The residue to watch at this site is a glutamate on one of the target's helices, because four side chains from a single loop of the starting binder crowd around it. The target is a DUF134 domain-containing protein from bacteria, and the binder is a nanobody, a single antibody domain that grips with three loops called CDR1, CDR2 and CDR3. Nothing here has been made or tested in a lab: the structures and the binding effects are all computed.

Target: MTKLQQIPLFQDELEAMRLCDGEELTQDDAGKNMGVSRGTVQRLLAVGRKKMVRALTEGKALIIKNEQ

Starting binder: QVQLVESGGGSVQAGGSLRLSCAASGNTSSIDLMGWFRQAPGKEREGVAALRRLTGYRYYADSVKGRFTVSLDNAKNTVYLQMNSLKPEDTALYYCAATIRRPGVRWTRPSDYDYWGQGTQVTVSA

Here is the predicted structure of the unmutated complex.
């Protein structure tokens, strides 16, 4: 039986994208909301966006998980 | 319509632990953000912790980070607040609150929450 390969999408990556890409907050405002630095938000967005594209272009499943 | 019922409050000495529960009932499928506020006498309600169901992300006030943990049991529609290393300044009436998924909600703003519980008292003695 064949199943889709999985890419783990962590909850903070998803929340950063929801705030910045979904609600159009600045990275600074998203950081204040999440209790992390703007730099942390930038990293979360870069990683999360890459995972989203990989899932769509490679036919893989995104699995929401807690932080590593 | 959603009903929220808190339990688990009480008195404890500094350094102790308590776990609050908030059972949600009614039309809960639209609820996205569930959280905890607290209010000491003469002060405004302040956000303590919240959980975004859509993403699973957990929010915390700086004053409770590392000591409090919010969690959700989806099967029971119950959100919990585990409070460890309690301090006298944590003494307050603790409220469970919830709101639907919509843009513009800030987890710390009481006016953004549609549903509120009755509150449960937490008292931490020195």
């Amino acid at each position: 039986m064949t199943k889709l390969q999985q890419i783990p999408l962590f909850q903070d990556e998803l929340e950063a994208m929801r705030l910045c890409d979904g609600e159009e907050l600045t990275q600074d405002d998203a950081g204040k909301n999440m209790g992390v630095s703007r730099g942390t938000v930038q990293r979360l967005l870069a990683v999360g966006r890459k995972k989203m594209v990989r899932a769509l272009t490679e036919g893989k499943a995104l699995i929401i998980k807690n932080e590593q | 319509q959603v009903q929220l019922v808190e339990s688990g409050g009480g008195s404890v000495q500094a350094g102790g632990s308590l776990r609050l529960s908030c059972a949600a009932s009614g039309n809960t499928s639209s609820i996205d953000l569930m959280g905890w506020f607290r209010q000491a006498p003469g002060k405004e309600r302040e956000g303590v912790a919240a959980l975004r169901r859509l993403t699973g992300y957990r929010y915390y006030a700086d004053s409770v980070k590392g000591r409090f943990t919010v969690s959700l049991d989806n099967a029971k529609n119950t959100v919990y607040l585990q409070m460890n290393s309690l301090k006298p300044e944590d003494t307050a009436l603790y409220y469970c609150a919830a709101t639907i998924r919509r843009p513009g909600v800030r987890w710390t703003r009481p006016s953004d929450y549609d549903y509120w519980g009755q509150g449960t008292q937490v008292t931490v003695s020195a």

Residues are numbered sequentially along each chain shown, not by an antibody scheme. The glutamate is the target's Glu15. In the starting model, the binder's CDR2 residues Arg52, Thr55, Tyr57 and Tyr59 all contact it. Arg52 forms a salt bridge with it but also sits close to the target's Arg18, a like charge. Tyr57 and Tyr59 reach on to the target's Met34. CDR3 adds hydrogen bonds from Gly104 to the target's Glu23 and from Trp107 to the backbone of its Asn33, while the binder's framework residue Lys65 bonds to the backbone of Gly35.

Each variant below is compared with the current lead, which at first is the starting binder.

### Variant 1: positions 53 and 106

The mutations are isoleucine in place of Arg53 in CDR2 and threonine in place of Arg106 in CDR3. Predicted binding is improved, and this variant becomes the current lead. Position 53 has no steady contact with the target before or after. Arg106 only grazes the target's Glu23, Leu25 and Asn33, and Thr106 keeps just a light touch on Asn33. The binder's Arg52 now also packs against Glu15, but these small changes don't really explain the gain.

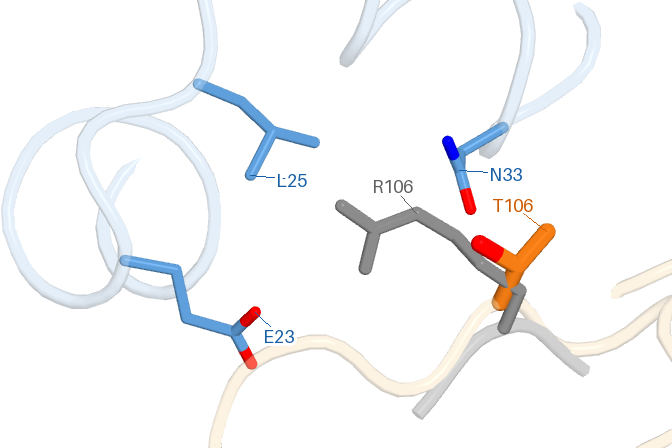
Threonine (orange) in place of the binder's Arg106 (gray), with the target's Glu23, Leu25 and Asn33 in blue. In every panel, a dashed line is a polar contact in that particular model; the text follows the consensus of the predictions, so the two can differ.

### Variant 2: positions 52 and 100

Here we have tryptophan in place of Arg52 in CDR2 and leucine in place of Ile100 in CDR3. The variant is expected to be a much weaker binder, so the current lead stays. Arg52 has been packing on the target's Glu15 and Arg18, with a salt bridge to Glu15. Ile100 has no steady contact. The model gives no reliable placement for the new version, so its contacts can't be read. Tryptophan cannot replace that salt bridge, which may contribute, but the two mutations aren't separated.

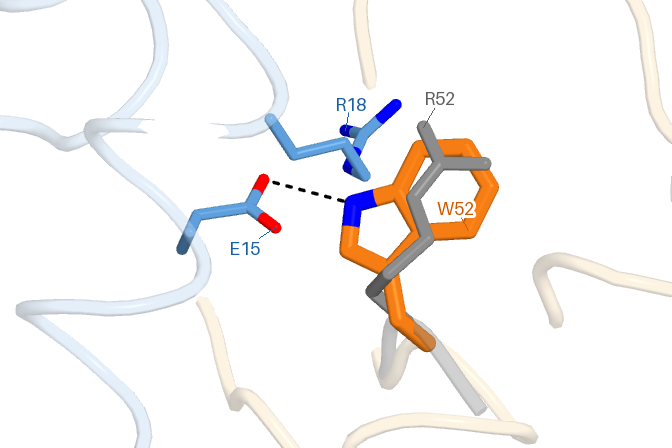
Tryptophan in place of the binder's Arg52, near the target's Glu15 and Arg18.

### Variant 3: positions 55, 57 and 59

Three CDR2 mutations come together: serine in place of Thr55, glutamate in place of Tyr57 and valine in place of Tyr59. The predicted effect is strongly negative, and the current lead is kept. Thr55 packs on Leu14 and Glu15 of the target and hydrogen-bonds to Glu15. Tyr57 covers Asp12, Glu15 and Met34, and Tyr59 covers Glu15, Asn33 and Met34. The new complex has no dependable model. A likely problem is Glu57, which would bring negative charge toward the target's Asp12 and Glu15.

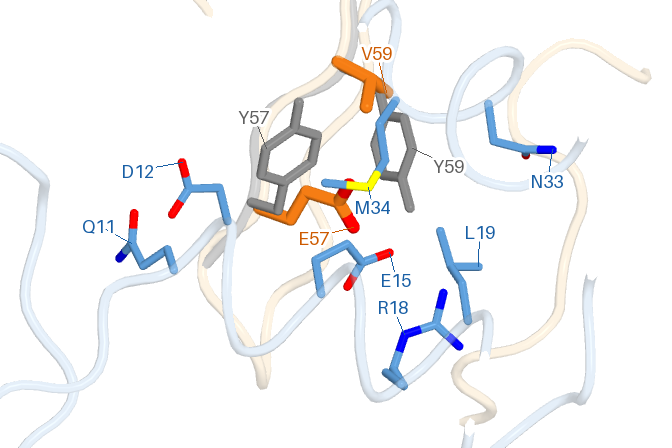
Glutamate in place of Tyr57 and valine in place of Tyr59, laid onto the earlier design's pose, with target residues including Asp12, Glu15, Asn33 and Met34.

### Variant 4: positions 52, 59 and 104

This one combines tryptophan in place of Arg52, lysine in place of Tyr59 and asparagine in place of Gly104. The modelled interaction gets stronger, and the variant takes over as the current lead.

The binder shifts on the target. Trp52 packs on Glu15 and Met34 and hydrogen-bonds to Asn33. Lys59 leaves Glu15 for Gly35, packing there and bonding to its backbone. Asn104 lightly touches Leu25 and Asp29, without Gly104's bond to Glu23. Elsewhere, the binder's Leu54 now packs on Arg18, Tyr57 extends to Gln11 and Arg58 bonds to Gln11, while the bonds from Lys65 and Trp107 disappear. Replacing Arg52 also removes a like charge near Arg18, which may help. Since Trp52 also appears in the failed second variant, its value seems to depend on its partners.

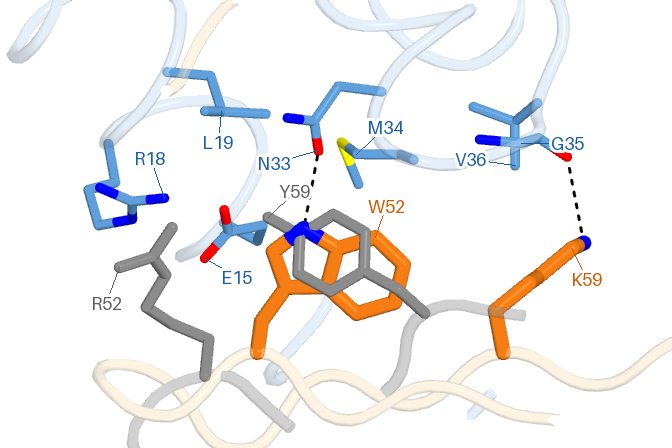
Tryptophan in place of Arg52 and lysine in place of Tyr59, with target residues including Glu15, Arg18, Asn33, Met34 and Gly35.

### Variant 5: positions 54 and 59

Tryptophan in place of Leu54 is paired with leucine in place of Lys59, both in CDR2. Predicted affinity decreases sharply, and the current lead stands. Leu54 packs on the target's Arg18, and Lys59 holds Gly35 through packing and a bond to its backbone. No trustworthy pose emerges for the pair. Leucine's side chain cannot hydrogen-bond, so the link to Gly35 would be lost, though the larger Trp54 could be equally to blame.

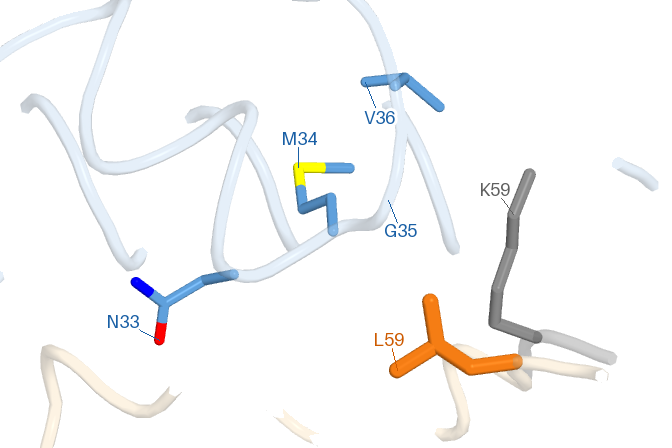
Leucine in place of the binder's Lys59, near the target's Asn33, Met34, Gly35 and Val36.

### Variant 6: positions 57, 59 and 103

The mutations are histidine in place of Tyr57, tryptophan in place of Lys59 and lysine in place of Pro103, the last in CDR3. This is expected to be a far weaker binder and is not carried forward. Tyr57 packs on Gln11, Asp12, Glu15 and Met34 and bonds to Met34's backbone. Lys59 holds Gly35. Pro103 packs on Glu23 and Leu25, and its backbone bonds to Asn33. The prediction is too uncertain to show what replaces all this. With three contact positions altered at once, histidine's smaller ring is only one possible cause.

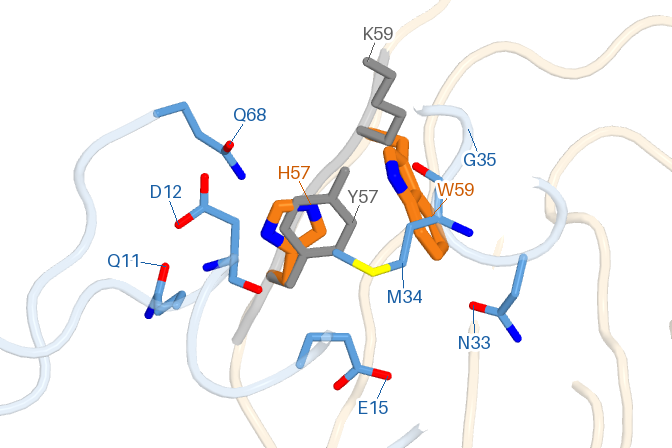
Histidine in place of Tyr57 and tryptophan in place of Lys59, laid onto the earlier design's pose, with target residues including Gln11, Glu15, Met34 and Gly35.

### Variant 7: positions 52, 59 and 104

Lysine in place of Trp52 joins two returns to the starting residues: tyrosine in place of Lys59 and glycine in place of Asn104. Predicted binding is greatly reduced, leaving the current lead unchanged.

This time the new contacts are visible. The binder shifts again, and Tyr59 recovers Glu15, Asn33 and Met34 and adds a bond to Arg18. Gly104 regains its backbone bond to Glu23, and the bonds from Lys65 and Trp107 return. Thr55, however, swaps its Glu15 contacts for a backbone bond to Gln11, and Leu54 lets go of Arg18. Lys52 now lies against Arg18, and that meeting of two positive charges is a plausible weakness. More hydrogen bonds do not guarantee a better prediction.

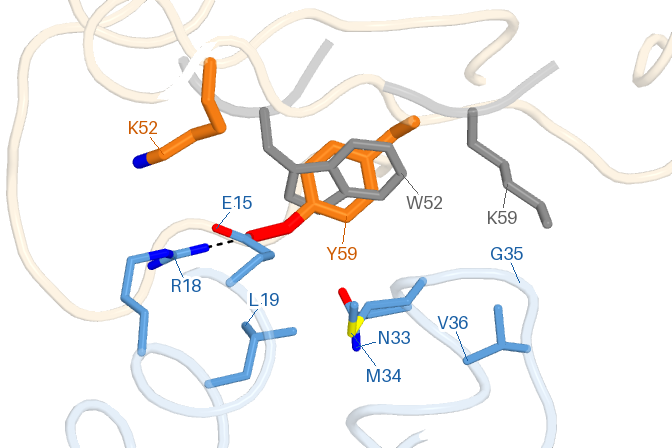
Lysine in place of Trp52 and tyrosine in place of Lys59, with target residues including Glu15, Arg18, Asn33 and Met34.

### Variant 8: positions 52, 104 and 105

Now arginine in place of Trp52 is combined with glycine in place of Asn104 and threonine in place of Val105. The predicted effect is strongly negative, and the current lead remains. Trp52's contacts with Glu15, Asn33 and Met34 are at stake, along with light touches from Asn104 on Leu25 and Asp29 and from Val105 on Lys32 and Asn33. The resulting pose can't be trusted. Arg52 and Gly104 both come from the starting binder, so a residue that serves in one arrangement need not suit another.

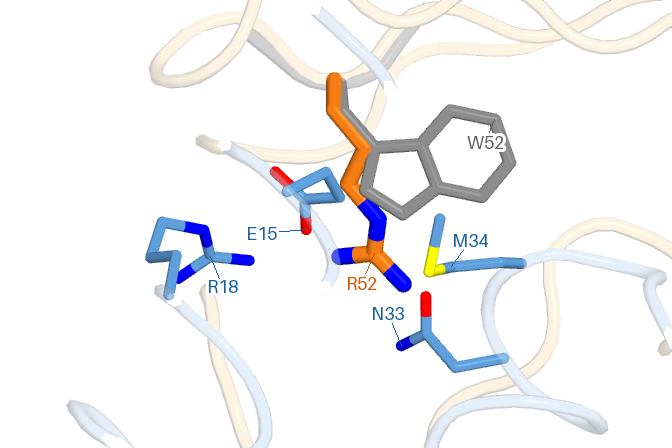
Arginine in place of Trp52, laid onto the earlier design's pose, with the target's Glu15, Arg18, Asn33 and Met34.

### Variant 9: positions 52 and 104

This variant has lysine in place of Trp52 and valine in place of Asn104. Predicted affinity again drops by a wide margin, so it is set aside. Trp52 supplies a broad aromatic surface over Glu15 and Met34 plus a bond to Asn33, whereas Asn104 makes only light contact. The model doesn't settle on a clear answer for the new contacts. Losing the aromatic surface is a reasonable suspect, but Val104 is not ruled out.

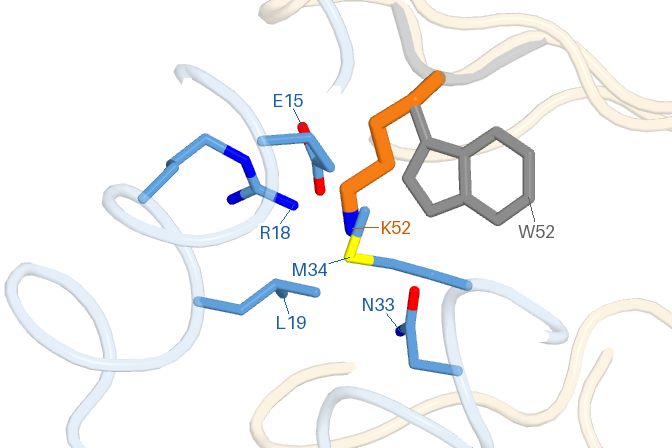
Lysine in place of Trp52, laid onto the earlier design's pose, with target residues including Glu15, Arg18, Asn33 and Met34.

### Variant 10: positions 57 and 107

Arginine is placed at two aromatic positions, in place of Tyr57 and in place of Trp107. The modelled interaction becomes much weaker, and the current lead holds. Tyr57 has the wide contact with Gln11, Asp12, Glu15 and Met34, while Trp107 lightly touches Lys32, Asn33, Met34 and Gly35. How the new arginines sit is unclear. Arg107 would put positive charge near the target's Lys32, a possible penalty, but Arg57 may matter as much.

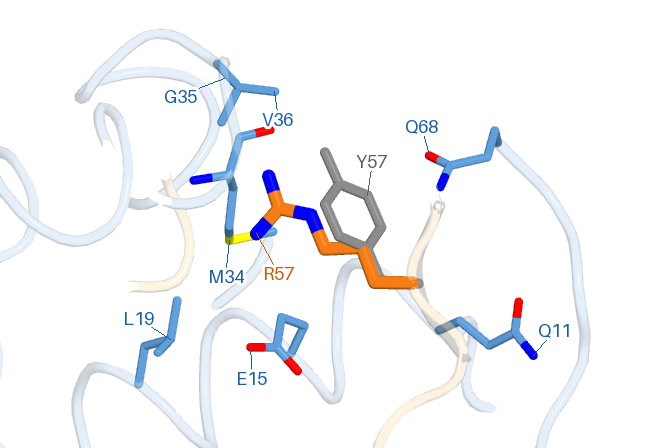
Arginine in place of Tyr57, laid onto the earlier design's pose, with target residues including Gln11, Glu15, Met34 and Gly35.

### Variant 11: positions 55, 57 and 104

Asparagine in place of Thr55, asparagine in place of Tyr57 and aspartate in place of Asn104 are made together. This is expected to be a much weaker binder, and the current lead is retained. Thr55 packs on Leu14 and Glu15 and bonds to Glu15, next to Tyr57's broad contact. Asn104 brushes Leu25 and Asp29. There is no firm structure to compare. Asp104 would face the like charge of Asp29, and Asn57 lacks an aromatic ring; either could hurt.

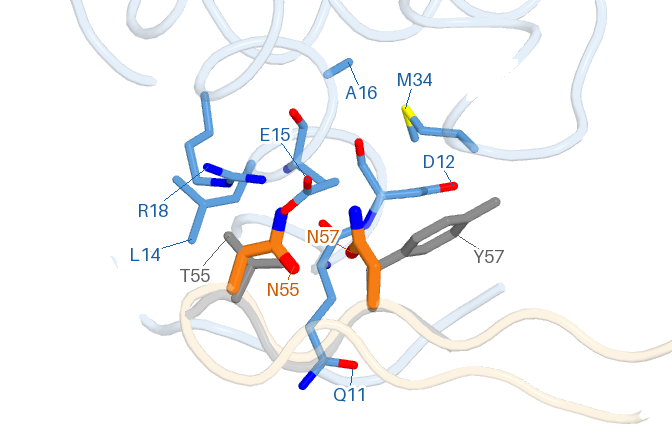
Asparagine in place of Thr55 and in place of Tyr57, laid onto the earlier design's pose, with target residues including Gln11, Asp12, Leu14, Glu15 and Met34.

### Variant 12: positions 57, 59 and 106

The mutations are phenylalanine in place of Tyr57, arginine in place of Lys59 and isoleucine in place of Thr106. Predicted binding is reduced, though less drastically than in many earlier cases, and the current lead stays. Phe57 keeps the packing on Gln11, Asp12, Glu15 and Met34 but loses the bond to Met34's backbone, as expected without tyrosine's hydroxyl. Arg59 bonds to the backbone of Met34 and Gly35 but no longer packs on Gly35. Ile106 packs on Lys32, and Val105's backbone gains a bond to Asn33. The lost hydroxyl may explain part of the drop.

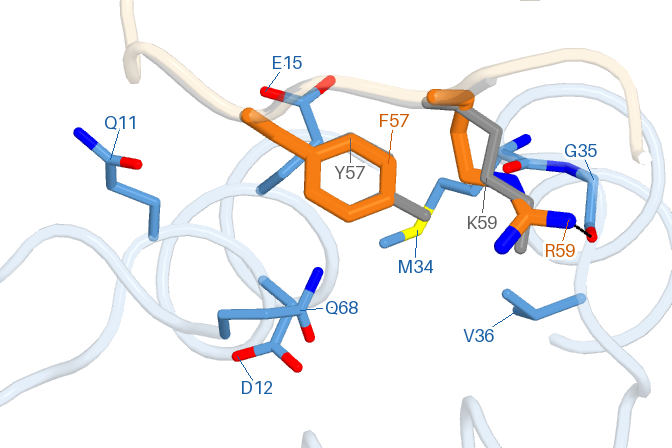
Phenylalanine in place of Tyr57 and arginine in place of Lys59, with target residues including Gln11, Glu15, Met34 and Gly35.

### Variant 13: positions 99 and 108

Two CDR3 mutations are made away from the contact surface: valine in place of Thr99 and asparagine in place of Thr108. Predicted affinity increases, making this the current lead. Neither position steadily touches the target before or after. The differences appear nearby, where Trp52 also packs on Asn33, and Trp107 packs on Asn33 and forms a backbone-to-backbone hydrogen bond with it. An indirect effect on CDR3's shape is possible, but the contacts don't establish it.

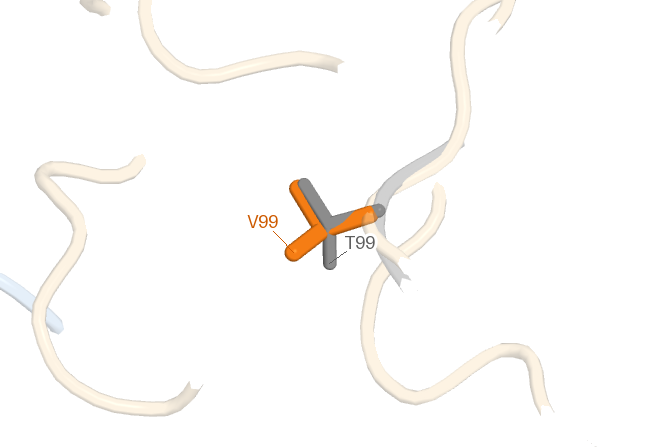
Valine in place of the binder's Thr99, with no target residue close enough to be drawn.

### Variant 14: positions 52 and 55

Lysine in place of Trp52 is combined with histidine in place of Thr55. The predicted effect is strongly negative, and the current lead is unchanged. Trp52 now packs on Glu15, Asn33 and Met34 and bonds to Asn33. Thr55 packs on Leu14, Glu15 and Arg18 and bonds to Glu15. No convincing arrangement is found for the replacements. Lysine again brings positive charge toward Arg18, while the bulkier histidine may not fit threonine's place.

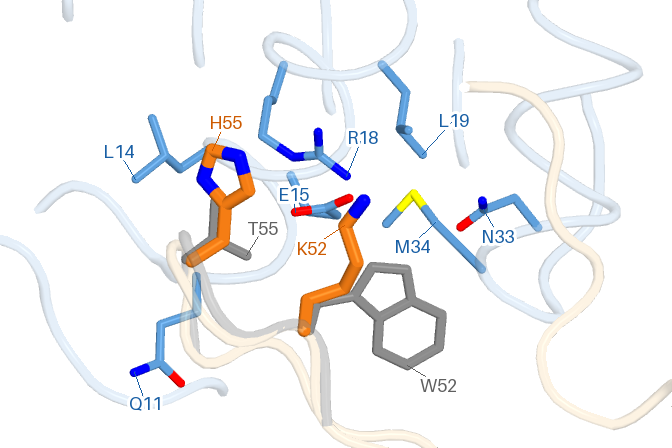
Lysine in place of Trp52 and histidine in place of Thr55, laid onto the earlier design's pose, with target residues including Leu14, Glu15, Arg18 and Asn33.

### Variant 15: positions 54 and 106

Next come proline in place of Leu54 and asparagine in place of Thr106. The variant is expected to bind far more weakly and is dropped. Leu54 packs on the target's Arg18, while Thr106 only skims Lys32 and Asn33. The new pose is unreliable. Proline restricts the backbone, which may disturb CDR2, but the mutation at position 106 clouds the reading.

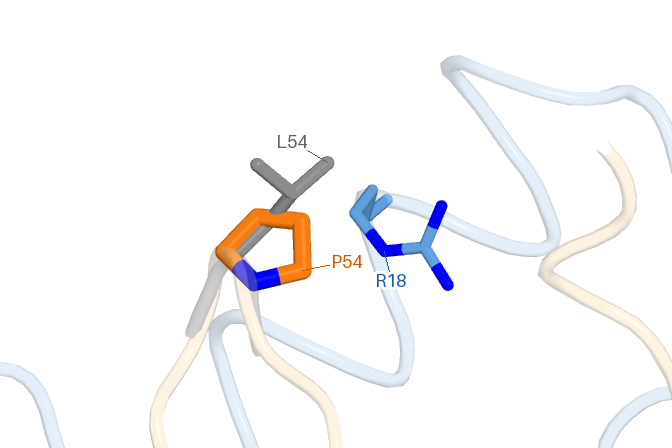
Proline in place of the binder's Leu54, laid onto the earlier design's pose, with the target's Arg18.

### Variant 16: positions 104 and 107

Tyrosine in place of Asn104 and phenylalanine in place of Trp107 both fall in CDR3. Predicted binding is much reduced, and the current lead survives. Asn104 packs on Leu25, and Trp107 packs on Asn33 while sharing the backbone bond. What follows the change can't be resolved. Phenylalanine is aromatic but smaller than tryptophan, and Tyr104 is much bulkier than asparagine, so size may matter at either position.

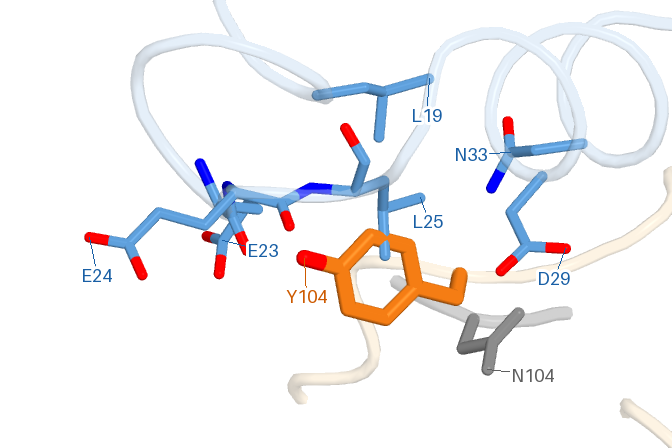
Tyrosine in place of Asn104, laid onto the earlier design's pose, with target residues including Glu23, Leu25, Asp29 and Asn33.

### Variant 17: positions 33 and 52

Alanine in place of Leu33, in CDR1, accompanies arginine in place of Trp52. The modelled interaction weakens severely, and the current lead is kept. Leu33 has no steady contact with the target, whereas Trp52 packs on Glu15, Asn33 and Met34 and bonds to Asn33. The prediction offers no solid view of the new contacts. Losing Trp52's aromatic surface is the more visible cost, though the smaller Ala33 could also disturb the binder itself.

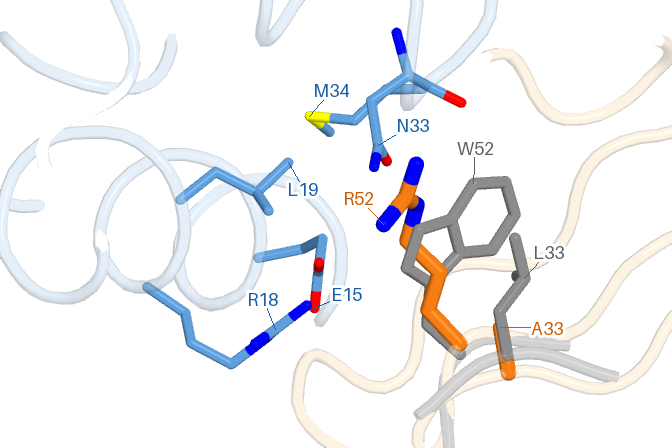
Arginine in place of Trp52 and alanine in place of Leu33, laid onto the earlier design's pose, with target residues including Glu15, Arg18, Asn33 and Met34.

### The best design and what this target wants

The best design overall is variant 13, expected to be a far stronger binder than the starting one. It carries Trp52, Ile53, Lys59, Val99, Asn104, Thr106 and Asn108.

Final binder: QVQLVESGGGSVQAGGSLRLSCAASGNTSSIDLMGWFRQAPGKEREGVAALWILTGYRKYADSVKGRFTVSLDNAKNTVYLQMNSLKPEDTALYYCAAVIRRPNVTWNRPSDYDYWGQGTQVTVSA

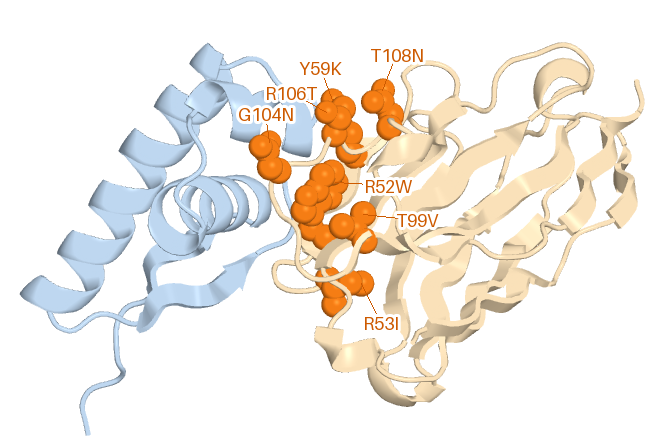
The whole final complex, with the target in pale blue, the binder in pale orange and the side chains that differ from the start as orange spheres.

The predictions favor a CDR2 built around the target's Glu15. Position 52 suits a large aromatic that packs on Glu15 and Met34 and bonds to Asn33. Once Trp52 is in place, every variant returning lysine or arginine there does far worse, always with other mutations alongside. Position 55 favors a small threonine that bonds to Glu15; serine, asparagine and histidine all appear in failing combinations.

Position 57 wants tyrosine, for both its ring and its hydroxyl. Phenylalanine comes with a milder loss than glutamate, histidine, arginine or asparagine. At position 59, lysine suits the Trp52 arrangement by reaching Gly35, and arginine appears in a less severe loss than leucine or tryptophan. Leu54 covers Arg18, and Arg58, never varied, bonds to Gln11.

In CDR3, the model relies on Pro103 against Glu23 and Leu25, Asn104 against Leu25 and Trp107 against Asn33. Changes at these positions coincide with large losses, but never in isolation.

It is sensible to avoid extra positive charge beside Arg18, negative charge near Asp12, Glu15 or Asp29, and several contact changes at once. Positions that don't touch the target deserve attention too: the changes at 99 and 108 come with a predicted gain that the contacts only partly account for.